Varying a minibinder against mitochondrial single-stranded DNA-binding protein

The binder covers an exposed strand of mitochondrial single-stranded DNA-binding protein, the adjoining face of the sheet, and a nearby helix. This surface mixes hydrophobic side chains with charged ones. The structures and binding effects described here, however plausible, are computed predictions and not measurements.

Target sequence: MFRRPVLQVFRQFVRQESEVASSLVLERSLNRVQLLGRVGQDPVMRQVEGKNPVTIFSLATNEMWRSGDNEAYQMGDVSQKTTWHRISVFRPGLRDVAYQYVKKGARIFVEGKVDYGEYMDKNNVRRQATTIIADNIIFLSDQAREKPLNG

Starting binder, 92 residues: GPLPFGPNGPPQIFTFSEDGKDPKALIMPRFPQKELEEFKGKSLDELLELMRTTEDREELMKIAQAFLEKNGEEDSLESILEYFRIVKEKFQ

This is the structural model for those sequences.
């Protein structure tokens, strides 16, 4: 709870003109994330009572690396790391588009910001809920890559 | 409501956000392949340059579709990022 009496805040505002101006000027910062990957699950729409709905899905990105190049190579010395990103879409237009058109396996581009949200569970324990809040989604045409193989 | 597939497949859909304003979804129809024939022989770089210089919105959307279809074959990250930059500029 970070509340101040109105009179104290008012007097701080008019104490010095330059000081008031400085305290109201916010330094610019950047929170931007760009991800290109594959959707892990069909999206779900959730609504917490009293809040706007949100579309949620997961996006996988892959990273590949090799063991050191100073040694004799063995065939197939390639490591893969898959990272799963939680994507949350709150904006009404984009939220609905994402819910309707984002599908498991789709290749999409997501731009947004990272949010290290927190909530209190039923036992009053603080939990972390990291997500990427999307403000742009671009669907990629992937027909040449859509080849389910009979295994 | 849901948008059914047209005769040419699912629509391309993207939105963008401007500071202090609610974004709107932009729903683009898919164009038939006959309307894209003039773009099929072009490289990703040529398609990107056409997008930079094209002002007609319908023509721009055709070039964008051709780009995405060609990039699905070539998988060029640099080209995708430049495409995204151009789309944000042209459709804001």
């Amino acid at each position: 709870m970070f509340r101040r009496p109105v009179l104290q805040v008012f007097r701080q505002f008019v104490r010095q003109e330059s000081e008031v101006a400085s305290s109201l000027v916010l330094e610019r910062s950047l929170n931007r994330v760009q991800l290109l990957g594959r959707v892990g699950q069909d999206p779900v729409m959730r609504q917490v009572e009293g809040k706007n709905p949100v579309t949620i899905f997961s996006l996988a990105t892959n990273e590949m690396w090799r063991s050191g190049d100073n040694e004799a190579y063995q065939m197939g010395d390639v490591s893969q790391k898959t990272t799963w990103h939680r994507i949350s879409v709150f904006r009404p237009g984009l939220r609905d588009v994402a819910y309707q058109y984002v599908k498991k396996g789709a290749r999409i581009f997501v731009e947004g910001k990272v949010d290290y949200g927190e909530y209190m569970d039923k036992n009053n324990v603080r939990r972390q809920a990291t997500t990427i809040i999307a403000d742009n989604i671009i669907f990629l045409s992937d027909q040449a890559r859509e080849k389910p193989l009979n295994g | 409501g849901p948008l059914p597939f047209g005769p040419n497949g699912p629509p391309q859909i993207f939105t963008f956000s401007e500071d202090g304003k609610d974004p709107k979804a932009l729903i683009m129809p898919r164009f038939p392949q006959k309307e894209l024939e003039e773009f099929k022989g072009k490289s990703l770089d040529e398609l990107l340059e056409l997008m930079r210089t094209t002002e007609d919105r319908e023509e721009l959307m055709k070039i964008a579709q051709a780009f995405l279809e060609k990039n699905g074959e070539e998988d060029s990250l640099e080209s995708i990022l430049e495409y995204f930059r151009i789309v944000k500029e042209k459709f804001q």

Mutations always refer to the binder. Each variant is built from the current lead and compared with it, beginning with the starting design.

1. I13L scores about level with the starting design, which stays the lead. In the binder's first strand, I13 rests against target V97, Y101 and F139. Leucine keeps V97 and F139 but loses Y101 as the binder shifts, so a similar hydrophobic side chain seems tolerated.

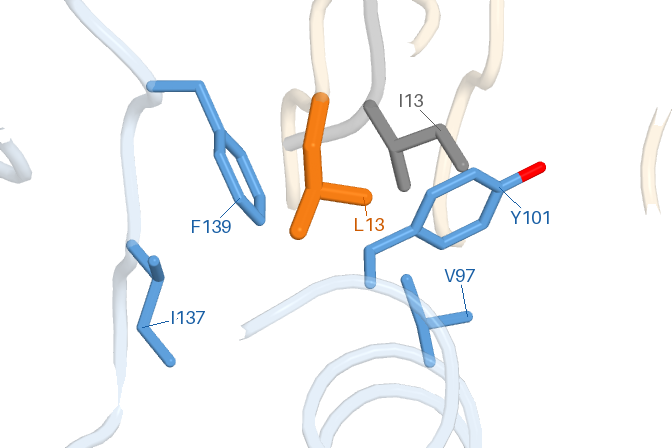
I13L near target V97, Y101 and F139, with the old side chain gray, the new one orange and target residues blue. In every panel, a dashed line is a polar contact in that particular model; the text counts only contacts that most of the models share.

2. L68S is predicted to stabilize the complex and is carried forward. L68, in the binder's third helix, only grazes target F139 and L140, whereas serine hydrogen-bonds to the backbone of target S141. A small polar group may suit this exposed backbone better than an underused leucine.

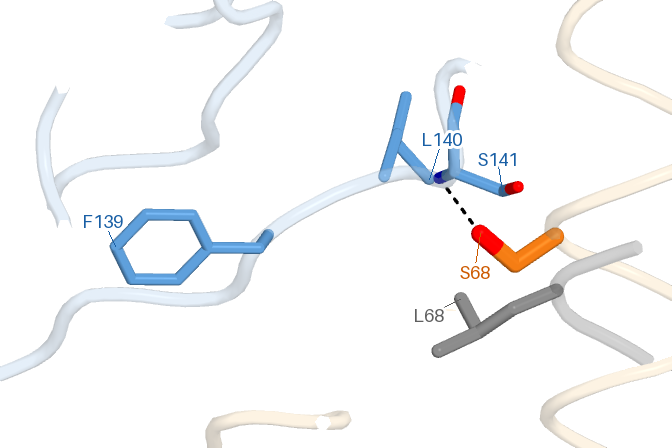
L68S beside target F139, L140 and S141.

3. I13P, S17N and P23E together score below the current lead and are dropped. The model cannot place this variant reliably, so its contacts are unknown. In the lead, binder I13 shares a backbone hydrogen bond with target F139. Proline lacks an amide hydrogen and could disrupt that strand pairing, but no mutation is isolated here.

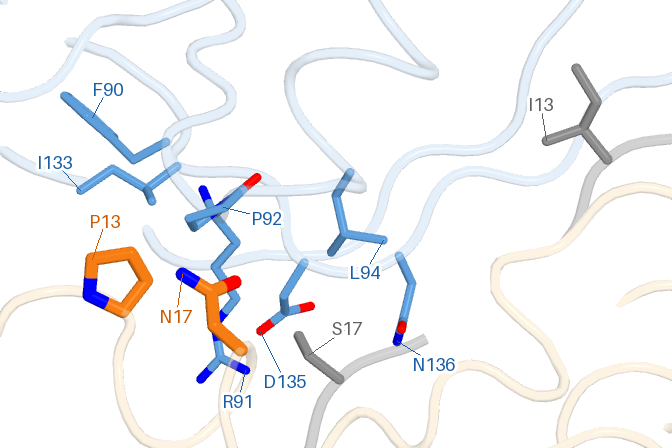
I13P and S17N, laid onto the earlier pose, with target R91, D135 and N136.

4. I13L, G72E and F84I are expected to enhance affinity, and all three enter the lead. The binder repositions, leaving L13 without a steady partner. E72, in the third helix, gains a hydrogen bond to target S141. In the fourth helix, F84 touches target L36, F109, I138 and L140, while isoleucine keeps only F109. Binder R30 also gains a salt bridge with target D142. The new polar contacts may outweigh the lost packing, though the credit cannot be divided.

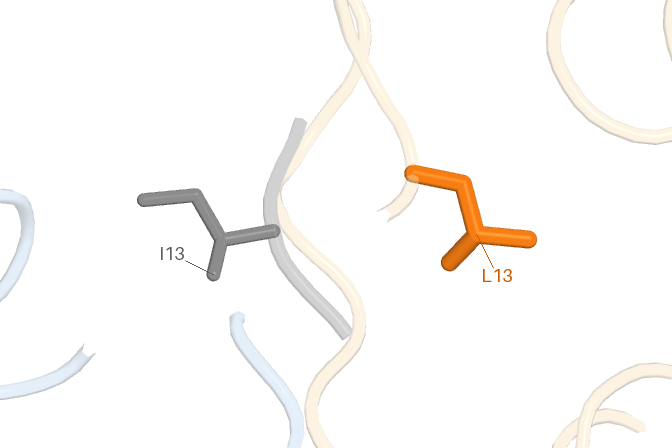
I13L, with the old binder laid onto the new pose and no target residue near enough to draw.

5. L13I with S17K scores above the current lead and replaces it. In an altered pose, the restored isoleucine meets target Y101 and F139. Binder loop residue 17, previously without a steady contact, now puts a positive charge near target R91, ordinarily an unfavorable arrangement. Recovered aromatic packing is a plausible reason for the gain, but the two mutations are not separated.

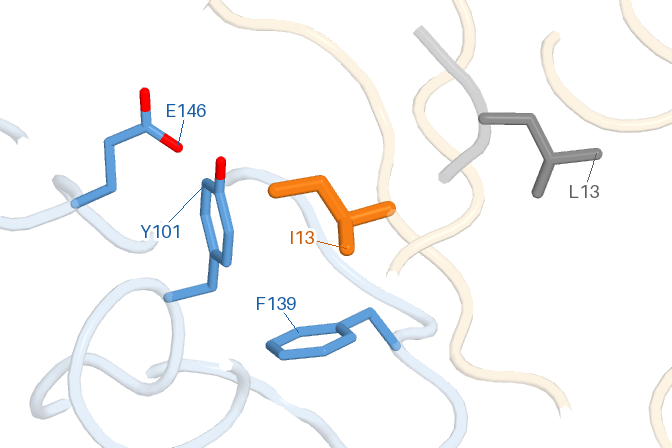
L13I near target Y101 and F139, with the old binder laid onto the new pose.

6. K17R, E18K and M51L are predicted to destabilize the complex and are not kept. Arginine forms a salt bridge with target D135 but lies near the like charges of target R32 and R91. Binder residue 18 loses a faint contact with R91, and residue 51, in the second helix, has no steady target contact either way. Binder V87 and Q92 also lose contacts as the pose changes, so the cause is ambiguous.

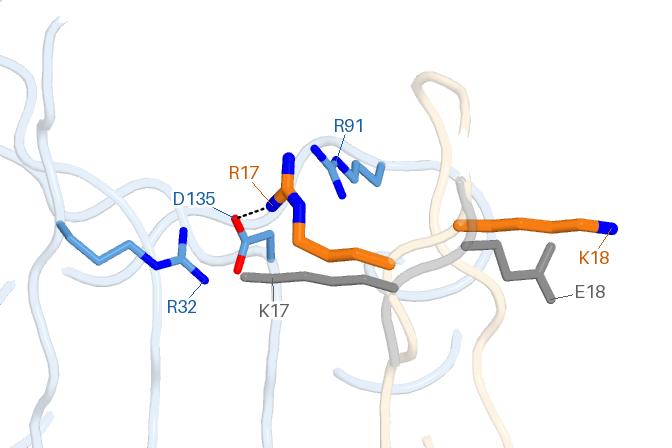
K17R and E18K near target R32, R91 and D135, with the old binder laid onto the new pose.

7. K88W is expected to reduce affinity sharply, so the lead stands. K88, in the binder's fourth helix, forms a salt bridge with target E111 and lies against target I138. Tryptophan spreads over target F109, E111, N136 and I138, while binder V87 and Q92 lose their contacts. The broader packing apparently cannot repay those losses and the missing charge pair.

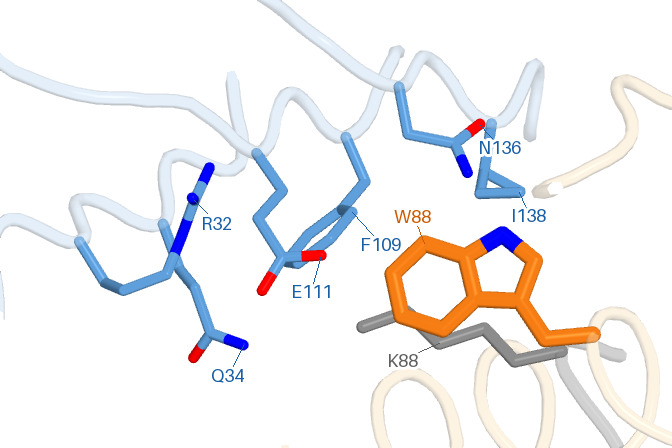
K88W among target F109, E111, N136 and I138.

8. T15F with K17Q scores far below the current lead and is set aside. In the binder's first strand, the T15 side chain hydrogen-bonds to the backbone of target I137. Phenylalanine reaches target L94 but bonds to I137 only through its main chain. Glutamine contacts target R91 and D135 without a like-charge pairing. Either mutation could be responsible.

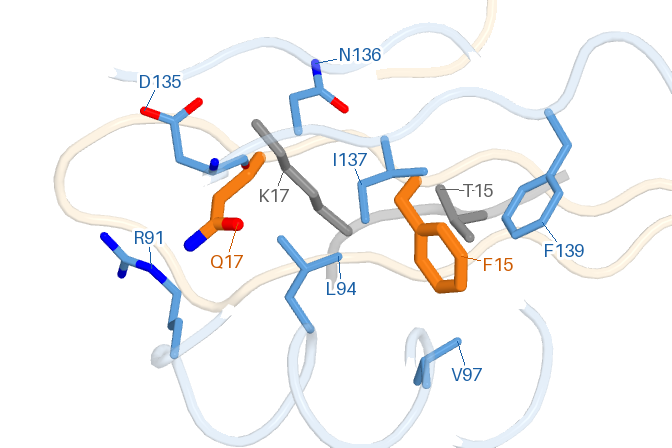
T15F and K17Q with target R91, L94, D135 and I137.

9. K88Q is predicted to destabilize the complex greatly, and lysine stays. Glutamine still touches target I138, but a neutral hydrogen bond replaces the salt bridge to target E111. Taken with K88W, this suggests that the positive charge itself matters.

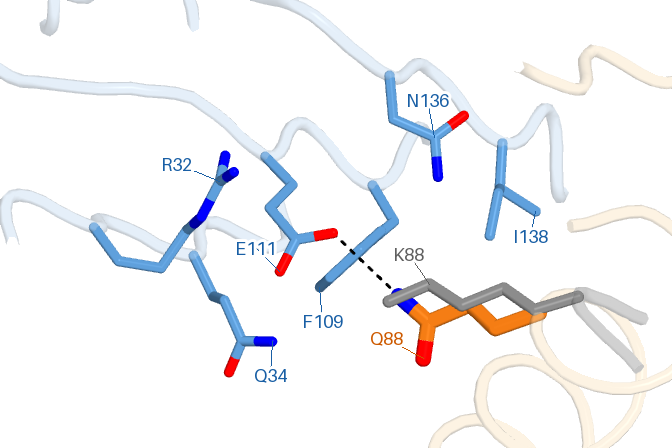
K88Q near target E111 and I138.

10. T15I scores far below the current lead and is discarded. Isoleucine branches like threonine but has no hydroxyl. It nestles against target L94, V97 and I137 and makes a main-chain hydrogen bond to I137, yet the side-chain bond is gone. Binder V87 and Q92 also disengage as the binder moves.

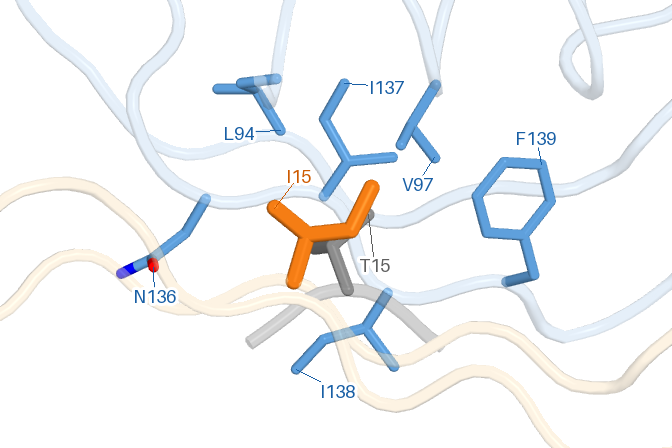
T15I beside target L94, V97 and I137.

11. T15L is expected to reduce affinity, and threonine is retained. Leucine finds the same target partners as isoleucine, with a smaller penalty. Every replacement tried at binder position 15 removes the hydroxyl, so its bond to the target backbone is probably worth more than added hydrophobic contact.

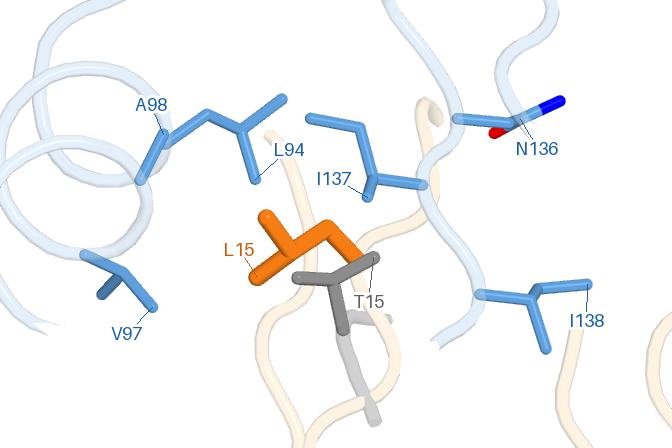
T15L beside target L94, V97 and I137.

12. P23E is predicted to stabilize the complex and joins the lead. The proline, in a binder loop, sits against target R91, G93 and L94. Glutamate keeps touching G93 and L94 while adding a salt bridge to R91 and a hydrogen bond to the L94 backbone. A carboxylate likely suits both the arginine and the start of the target helix, where backbone amides are free. The same mutation appears in variant 3, showing how a combination can hide a substitution that helps in another background.

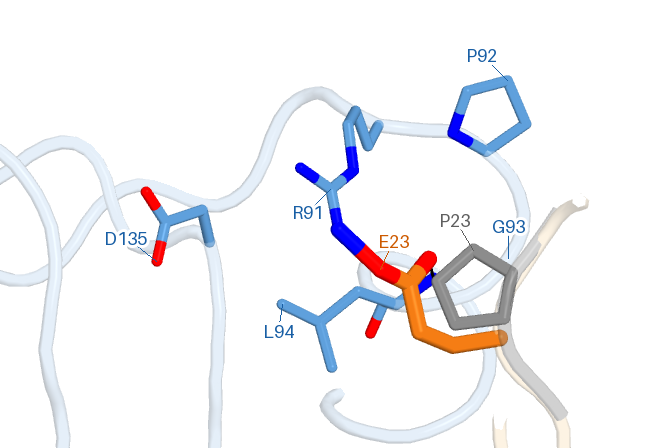
P23E with target R91, G93 and L94.

13. K17M scores far below the current lead and is not adopted. Methionine removes the like charge near target R91 but finds no steady partner, so local contacts do not explain the drop. The cost may be indirect: the binder moves, and its T15 and E23 lose their hydrogen bonds to the target backbone.

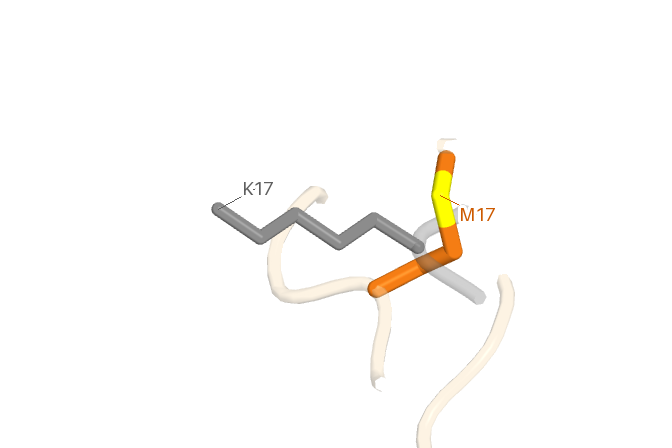
K17M, with the old binder laid onto the new pose and no target residue within drawing range.

14. Y83N with Q92M is expected to reduce affinity substantially, and neither is kept. In the lead, Y83 of the fourth helix leans on target L140, and the binder's terminal Q92 hydrogen-bonds to target N136. The variant yields no trustworthy binding arrangement. Losing either the aromatic ring or the terminal glutamine's amide could contribute.

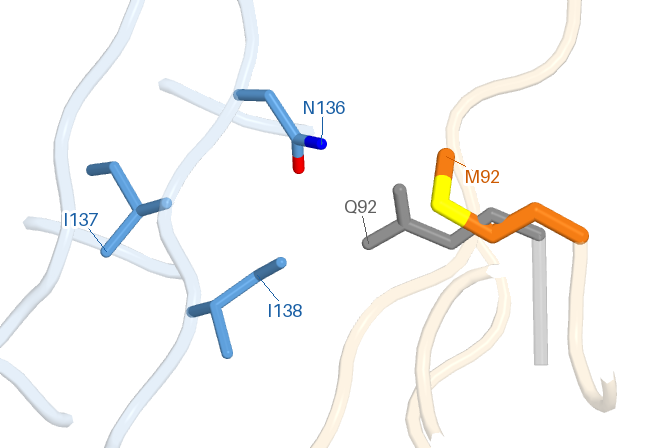
Q92M, laid onto the earlier pose, with target N136, I137 and I138.

15. E72K scores below the current lead, which keeps its glutamate. By now binder E72 has no steady target contact, and lysine merely brushes target S141, Q143 and R145. Binder I84 loses contact with target L140. Repulsion from target R145 is possible, but the contacts give no firm explanation.

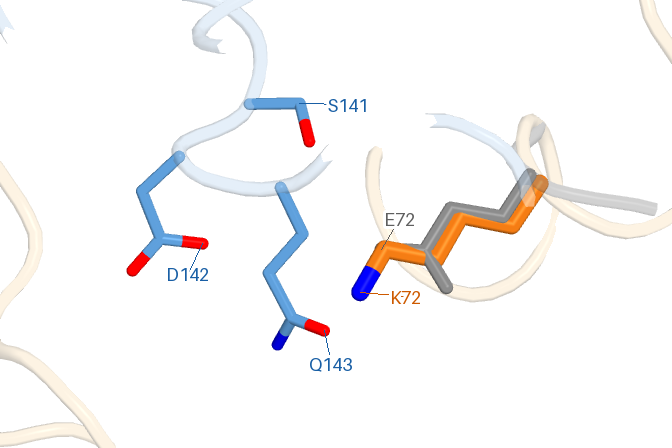
E72K near target S141, D142 and Q143.

The best design overall is variant 12, which scores far above the start and has a confidently predicted interface. It carries S17K, P23E, L68S, G72E and F84I.

Final binder: GPLPFGPNGPPQIFTFKEDGKDEKALIMPRFPQKELEEFKGKSLDELLELMRTTEDREELMKIAQAFSEKNEEEDSLESILEYIRIVKEKFQ

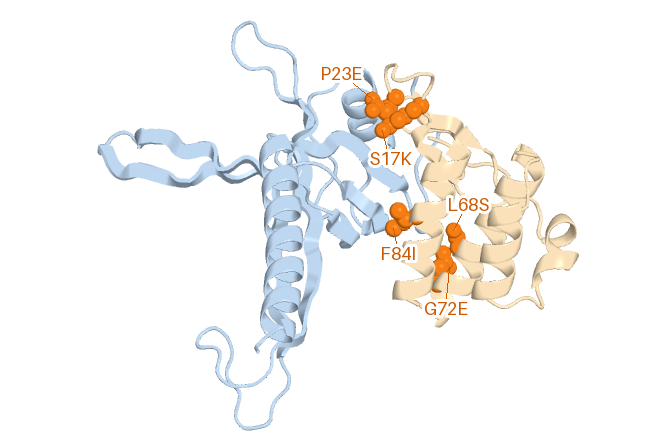
The whole final complex, with the target pale blue, the binder pale orange and side chains that differ from the start as orange spheres.

The predictions favor hydrophobic contact supported by well-placed polar groups. A branched hydrophobic residue at binder position 13 covers target Y101 and F139, while binder I80, Y83 and I84 together cover target L36, F109, I138 and L140. Small hydroxyl side chains at binder positions 15 and 68 bond to the target backbone. Charge pairing is best supported for binder K88 with target E111 and binder E23 with target R91. Binder R30 and D75 also pair with target D142 and R107, though neither is varied.

The predictions also favor keeping binder K17 and E72, for unclear reasons, and Y83 and Q92, which are tested only together. They argue against hydrophobic replacements at binder position 15, neutral residues at 88 and, more tentatively, proline in the first strand.